User: The target is antibiotic biosynthesis monooxygenase from Anaeromyxobacter: MTLLTTPLENDPALQFRIDAFEVPEDARAEFEAAMTRNLELLTSLPGFRGHLVFRKTGGPSRFGLVTLAIWESRAALDAAGVAVRAHYERIGFDRAAALARWQVRSELGGYEVLRPPE

The starting nanobody, numbered sequentially along its chain, is: QVQLQESGGGLVQTGGSLRLSCKASGRTSDIIVRAWSRQAPGKQREFVASINVKSGKTYYSGSVKGRFTVSRDNAKETVYLQMNDLKPEDSAVYYCAALSITISGLSERTTFYWGRGTQVTVSS

Computed backbone of the complex, before any changes:
């Protein structure tokens, strides 16, 4: 795992942001460019631990693209959300308008590792 | 759960004008953006214009900027597309759309609703 530097199962404070997207083909280039710029921002934020991007290889899900971002704590994840929103305001990025223009469907959420019982 | 109905399409000569309407009904409280797209035969559907129904902010594709105006009447749950200086390349089926964003705790989901479309034909 070239993107992960610490054992995930040994740190119960880790928070995982998992975002699922259905991206129409004609919006893919623009969406992925925006996603890449957002990832560059995330790498500069306190508590960021890693990011993976998954493309669907099979199955019935409508979501062909899934992103995972790993944060050291819930506080770091929450602070990152604030920083990202502030950044969008500074650069004039209207996220709702972009999603409408691209016709991107999304489901976003936060997760923690389910630890096995003893 | 949200239904959209377009009206106002028709046949018009080059240089003419039309006004499209799109009325929303159902559970509209989570709708954030209303939009217009169009599709000509044999082409991909393309974005035309949008309006944020909370802030009033608008966006236009380059091909229609300066000629088309999107507007809203929130009391009637209706958005409009005023199309001026129409050209033959504007001929298409025009669809209205609505983007709903639902937030619950840490989760967020976006949903799109589409109208059935209205034909606009611009003759030479």

All structures and binding effects here are predictions and may be mistaken.

Round 1 is Y59H/L99E/T110D. In the binder, CDR2's Y59 hydrogen-bonds to target D94, while in CDR3, L99 rests on target A96 and A100 and T110 hydrogen-bonds to target V104 and S106. What happens?

Model: The calculation strongly disfavors it and finds no reliable pose. Putting a charge against two alanines is plausibly costly, though any of the swaps could be responsible. The starting design remains the template.

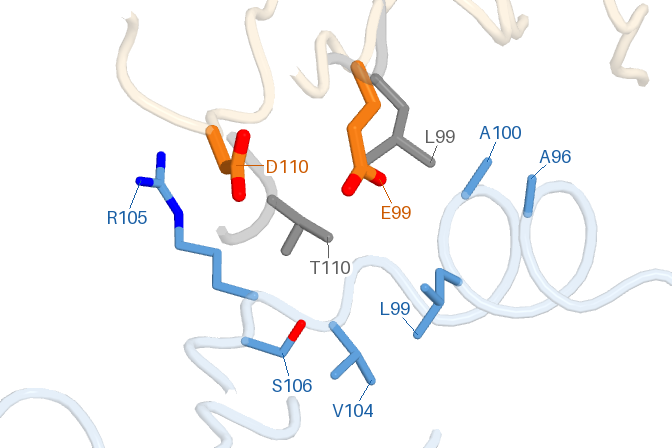
T110D and L99E are overlaid on the template's pose near target A96, A100 and S106, with old side chains gray, new ones orange and target residues blue. Each close-up shows one of several predicted models, with close polar atoms joined by dashes; the description keeps to bonds found in a majority of the models.

User: What about L99S/R109N/F112W? In CDR3, L99 covers the target's alanines, R109 touches target E107, and F112 spans target A100 and Q103 to R105.

Model: This is heavily disfavored, with no dependable placement. Serine offers less nonpolar surface and tryptophan may crowd its neighbors, but their effects cannot be separated.

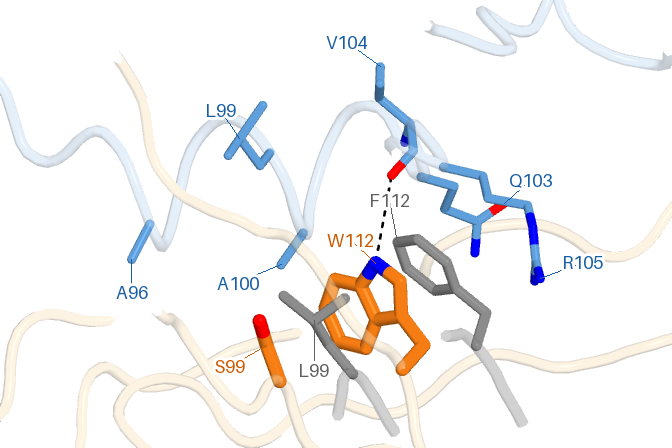
F112W and L99S are shown with target A96, A100, Q103 and R105.

User: Round 3 tries V33I/L106Y. CDR1's V33 meets target A96 and A100, and CDR3's L106 lies against target R74 and G110.

Model: The calculation disfavors the pair. Binder I33 also reaches target A97, and Y106 hydrogen-bonds to target R74 and D78, but binder T110 loses a hydrogen bond to target S106. The bulkier residues may shift CDR3 enough to cancel their gains.

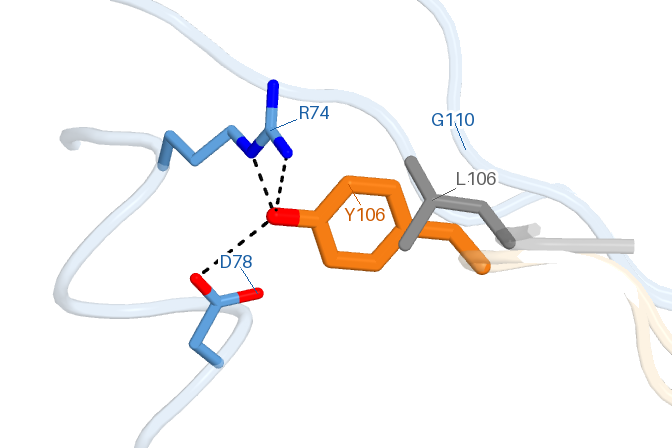
L106Y is shown with target R74, D78 and G110.

User: And E108D/R109G? CDR3's E108 forms a salt bridge with target R95 and a backbone hydrogen bond with target L108, while binder R109 contacts target E107.

Model: It is strongly disfavored, and the pose is uncertain. Aspartate keeps the charge but may fall short of target R95, and glycine could loosen a stretch that pairs with the target's strand.

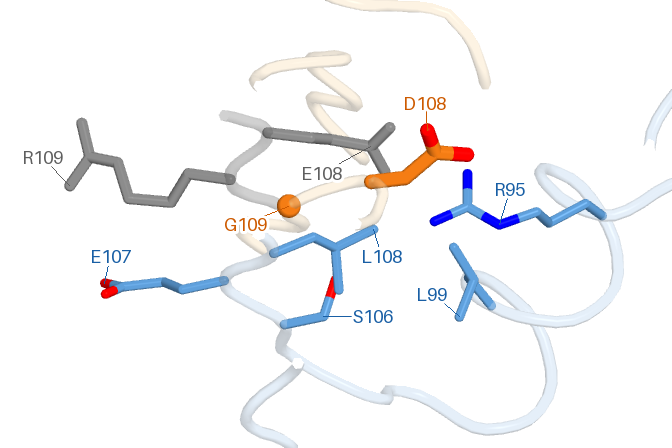
E108D and R109G are overlaid on the template's pose beside target R95, E107 and L108.

User: Round 5 is Y59Q/L99T/I101Y. Binder Y59 touches target D94 and A97, binder L99 covers the alanines, and CDR3's I101 grazes target A96.

Model: The calculation disfavors this by a wide margin and settles on no trustworthy pose. Losing both the ring at 59 and the leucine may weaken the predicted hold on the target's helix.

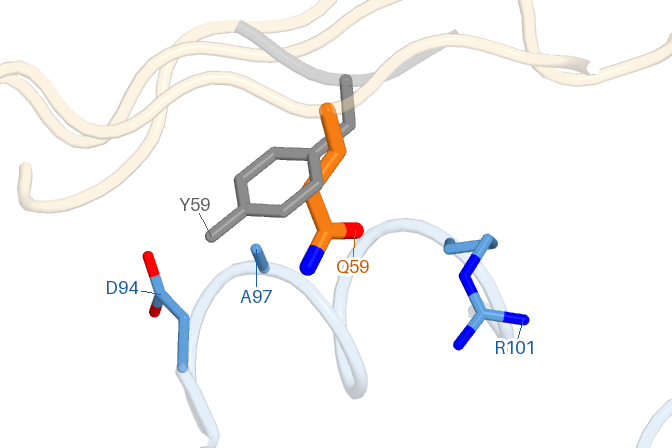
Y59Q is shown with target D94, A97 and R101.

User: How does R109A/T110S/T111I fare? Binder R109 meets target E107, T110 bonds to target V104 and S106, and T111 brushes target R105.

Model: It is heavily disfavored. Binder A109 leaves target E107, I111 has no lasting contact, and S110 holds target S106 but not V104. Framework S37 gains a hydrogen bond to target Q103. Weaker strand pairing is a possible cause, with no single swap isolated.

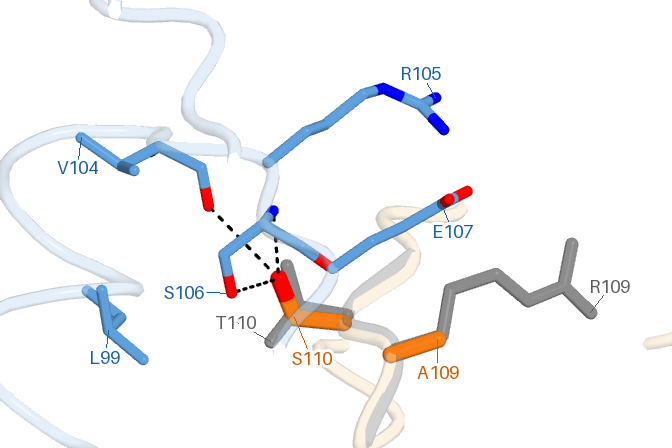
T110S and R109A are shown with target V104, S106 and E107.

User: Round 7 is L106G/E108N. Binder L106 leans on target R74, and binder E108 pairs with target R95 and L108.

Model: The calculation strongly disfavors it. Binder G106 loses steady contact, and N108 keeps the backbone bond but not the salt bridge. Neither target arginine retains its partner, which suggests that the backbone bond alone is not enough.

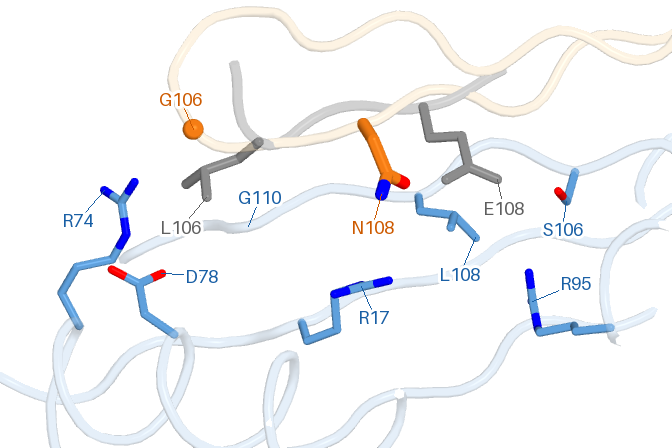
E108N and L106G are shown with target R74, R95 and L108.

User: What of I101T/R109K/T110H? Binder I101 skims target A96, R109 touches target E107, and T110 bonds to target V104 and S106.

Model: This one is disfavored. Binder K109 gains a salt bridge to target E107, but T101 makes no stable contact, and H110 touches target L99 while losing the bond to V104. A ring may suit position 110 less well than a small hydroxyl does.

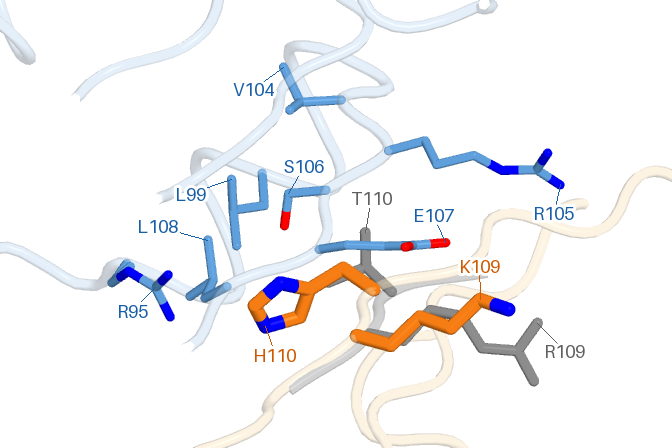
T110H and R109K are shown with target L99, V104, S106 and E107.

User: Round 9 is K57E/I101F. CDR2's K57 only just reaches target D94, and binder I101 only just reaches target A96.

Model: Strongly disfavored by the calculation, it has no reliable pose. The glutamate might repel target D94, or the phenylalanine might crowd the helix.

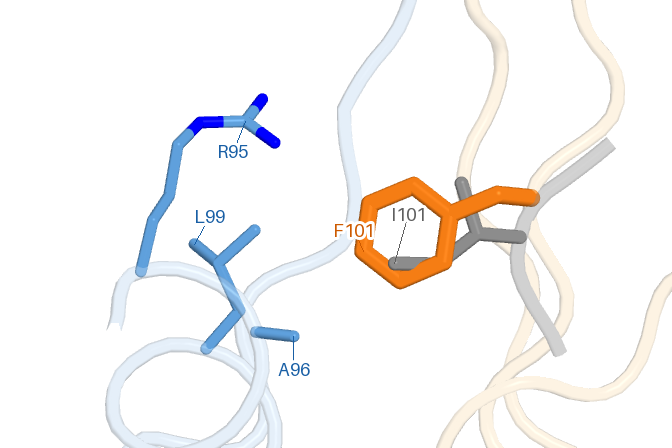
I101F is shown with target R95, A96 and L99.

User: And Y59V/E108H/R109Y? These binder residues currently engage target D94, R95 and E107, respectively.

Model: The set is heavily disfavored, and its placement is unclear. Valine cannot make tyrosine's hydrogen bond and histidine lacks glutamate's negative charge, so two polar anchors are probably lost together.

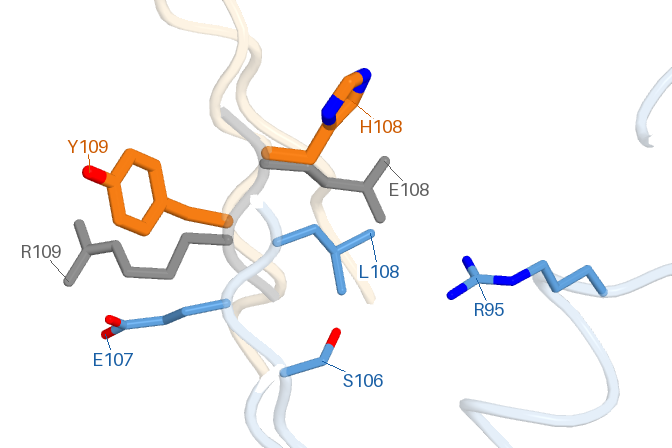
E108H and R109Y are shown with target R95, E107 and L108.

User: Round 11 tries V33S/K57Y/L99V. Binder V33 and L99 both cover target A96 and A100, and binder K57 brushes target D94.

Model: The calculation disfavors it. Binder S33 keeps only target A96, V99 meets target L99 and A100, and Y57 has no steady partner. Binder I32, S37 and N52 gain contacts with target A96, Q103 and D94, but these may not repay thinner nonpolar coverage of the alanines.

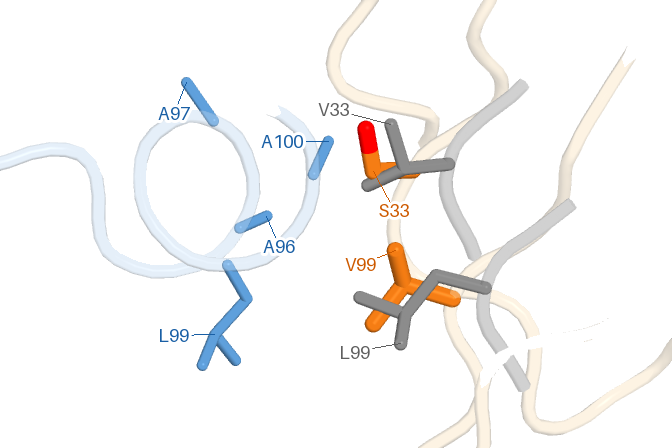
L99V and V33S are shown with target A96, L99 and A100.

User: What about Y59Q/L99R/E108H? Binder Y59 bonds to target D94, binder L99 sits on the alanines, and E108 pairs with target R95.

Model: It is strongly disfavored, with no credible pose. Besides removing two polar anchors, it puts an arginine on a nonpolar patch near target R95, a likely mismatch.

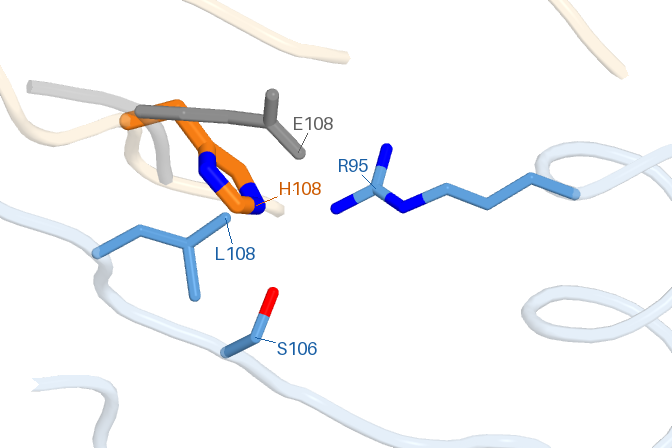
E108H is overlaid on the template's pose near target R95, S106 and L108.

User: Round 13 is L106D/T110S/F112H. Binder L106 lies against target R74, T110 bonds to target V104 and S106, and F112 spans target A100 and Q103 to R105.

Model: The calculation favors this, and it becomes the template. Binder D106 forms a salt bridge with target R74, S110 keeps all of threonine's hydrogen bonds, and H112 touches target Q103 and bonds to V104's backbone. Binder L99 also reaches target L99. Charge pairing at 106 is a plausible contributor. Serine evidently can serve at 110, so round 6's result may owe more to its other swaps.

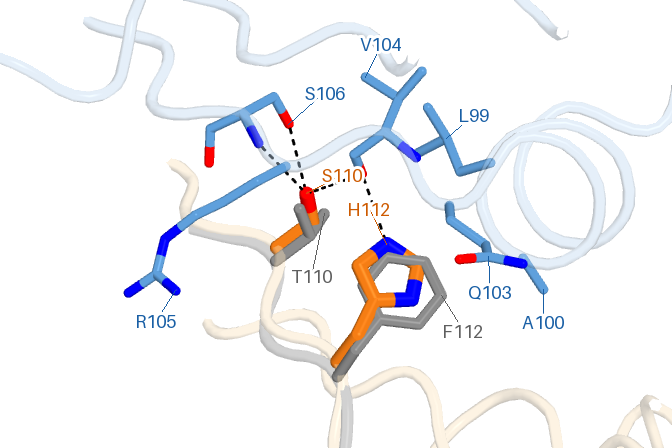
F112H and T110S are shown with target Q103, V104 and S106.

User: On that template, what does I32K/K54S/I103V do? CDR1's I32 grazes target A96, while CDR2's K54 and CDR3's I103 have no lasting target contact.

Model: It is favored, and all three swaps carry forward. Binder K32 still only grazes target A96, and S54 and V103 have no steady contact. Binder N52 gains a hydrogen bond to target D94, but the contacts do not clearly explain the result.

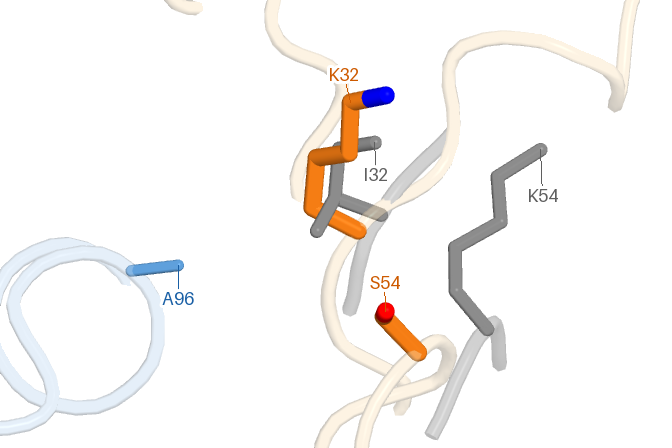
I32K and K54S are shown with target A96.

User: Round 15 is S29E/N52L/S100V. CDR2's N52 bonds to target D94, while binder S29 and S100 have no steady partners.

Model: The calculation disfavors it, so the template stays. Binder L52 trades its hydrogen bond for contact with target A97, and E29 and V100 remain unengaged. Binder H112 moves its bond from target V104's backbone to that of target L99. The cause is unclear, though the loops may sit less comfortably.

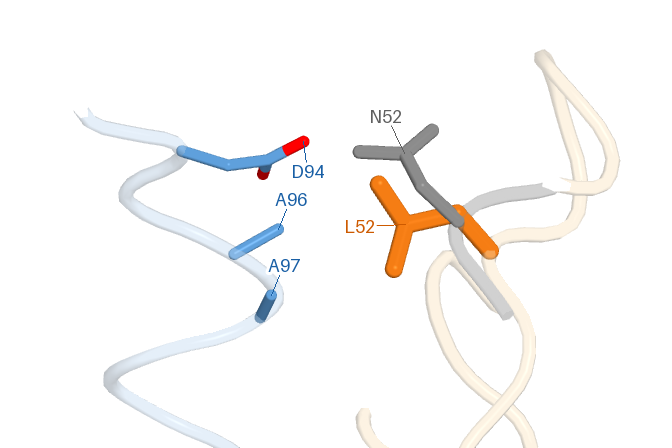
N52L is shown with target D94, A96 and A97.

User: And N52D/H112P? Binder N52 bonds to target D94, and H112 touches target Q103 and V104, bonding to the latter's backbone.

Model: This is favored by the calculation and becomes the template. Binder D52 has no steady contact, and P112 nestles against target Q103, V104 and R105. Binder L99 leaves target A96, and binder R109 no longer sits close to the like charge of target R105. Proline may steady CDR3, and less repulsion may help. The bonds from 52 and 112 appear dispensable, so losing the first need not explain round 15.

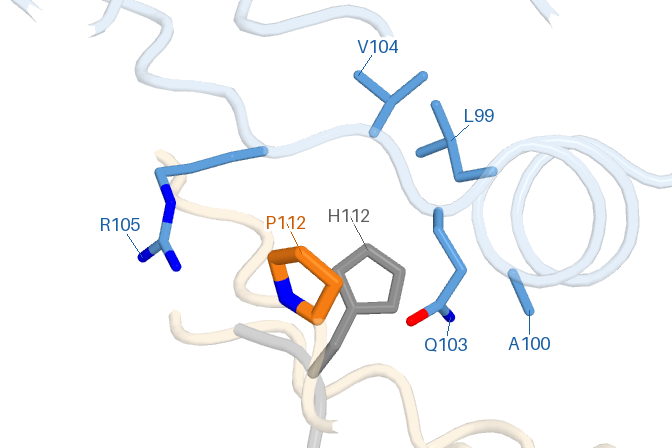
H112P is shown with target Q103, V104 and R105.

User: Which design is best overall?

Model: The round 16 design, carrying I32K/N52D/K54S/I103V/L106D/T110S/F112P, is strongly favored over the start and has a confidently predicted interface.

Its sequence is: QVQLQESGGGLVQTGGSLRLSCKASGRTSDIKVRAWSRQAPGKQREFVASIDVSSGKTYYSGSVKGRFTVSRDNAKETVYLQMNDLKPEDSAVYYCAALSITVSGDSERSTPYWGRGTQVTVSS

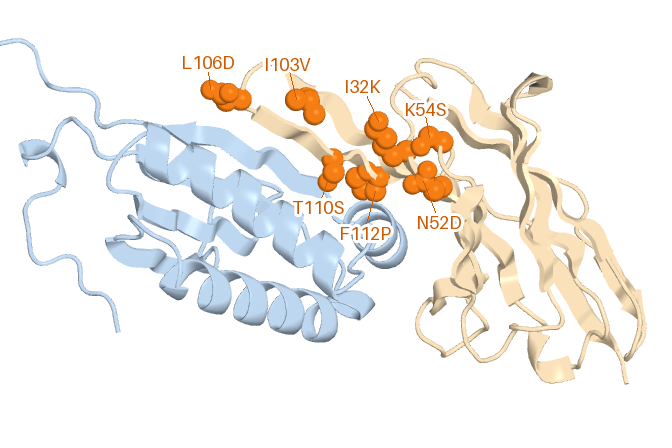
The final complex shows the target in pale blue, the binder in pale orange and side chains changed from the start as orange spheres.

User: What does this target want from a binder?

Model: The predictions favor a CDR3 that pairs with the target's strand at S106 and L108, with a small hydroxyl at binder 110 and a compact proline at 112. They favor complementary charges along it: binder D106 for target R74, E108 for target R95 and R109 for target E107.

On the helix, they favor medium nonpolar side chains at binder 33, 99 and 101 over target A96, L99 and A100, with binder Y59 bonding to target D94. Framework Q44, F47 and W114 meet target D26, R101 and Q103, though none was varied.

Designs were disfavored when they put polar or charged residues at binder 99, placed aromatics at 101, or replaced Y59 or E108. Every round combined swaps, so these are trends rather than isolated effects, and extra hydrogen bonds do not guarantee better predicted binding.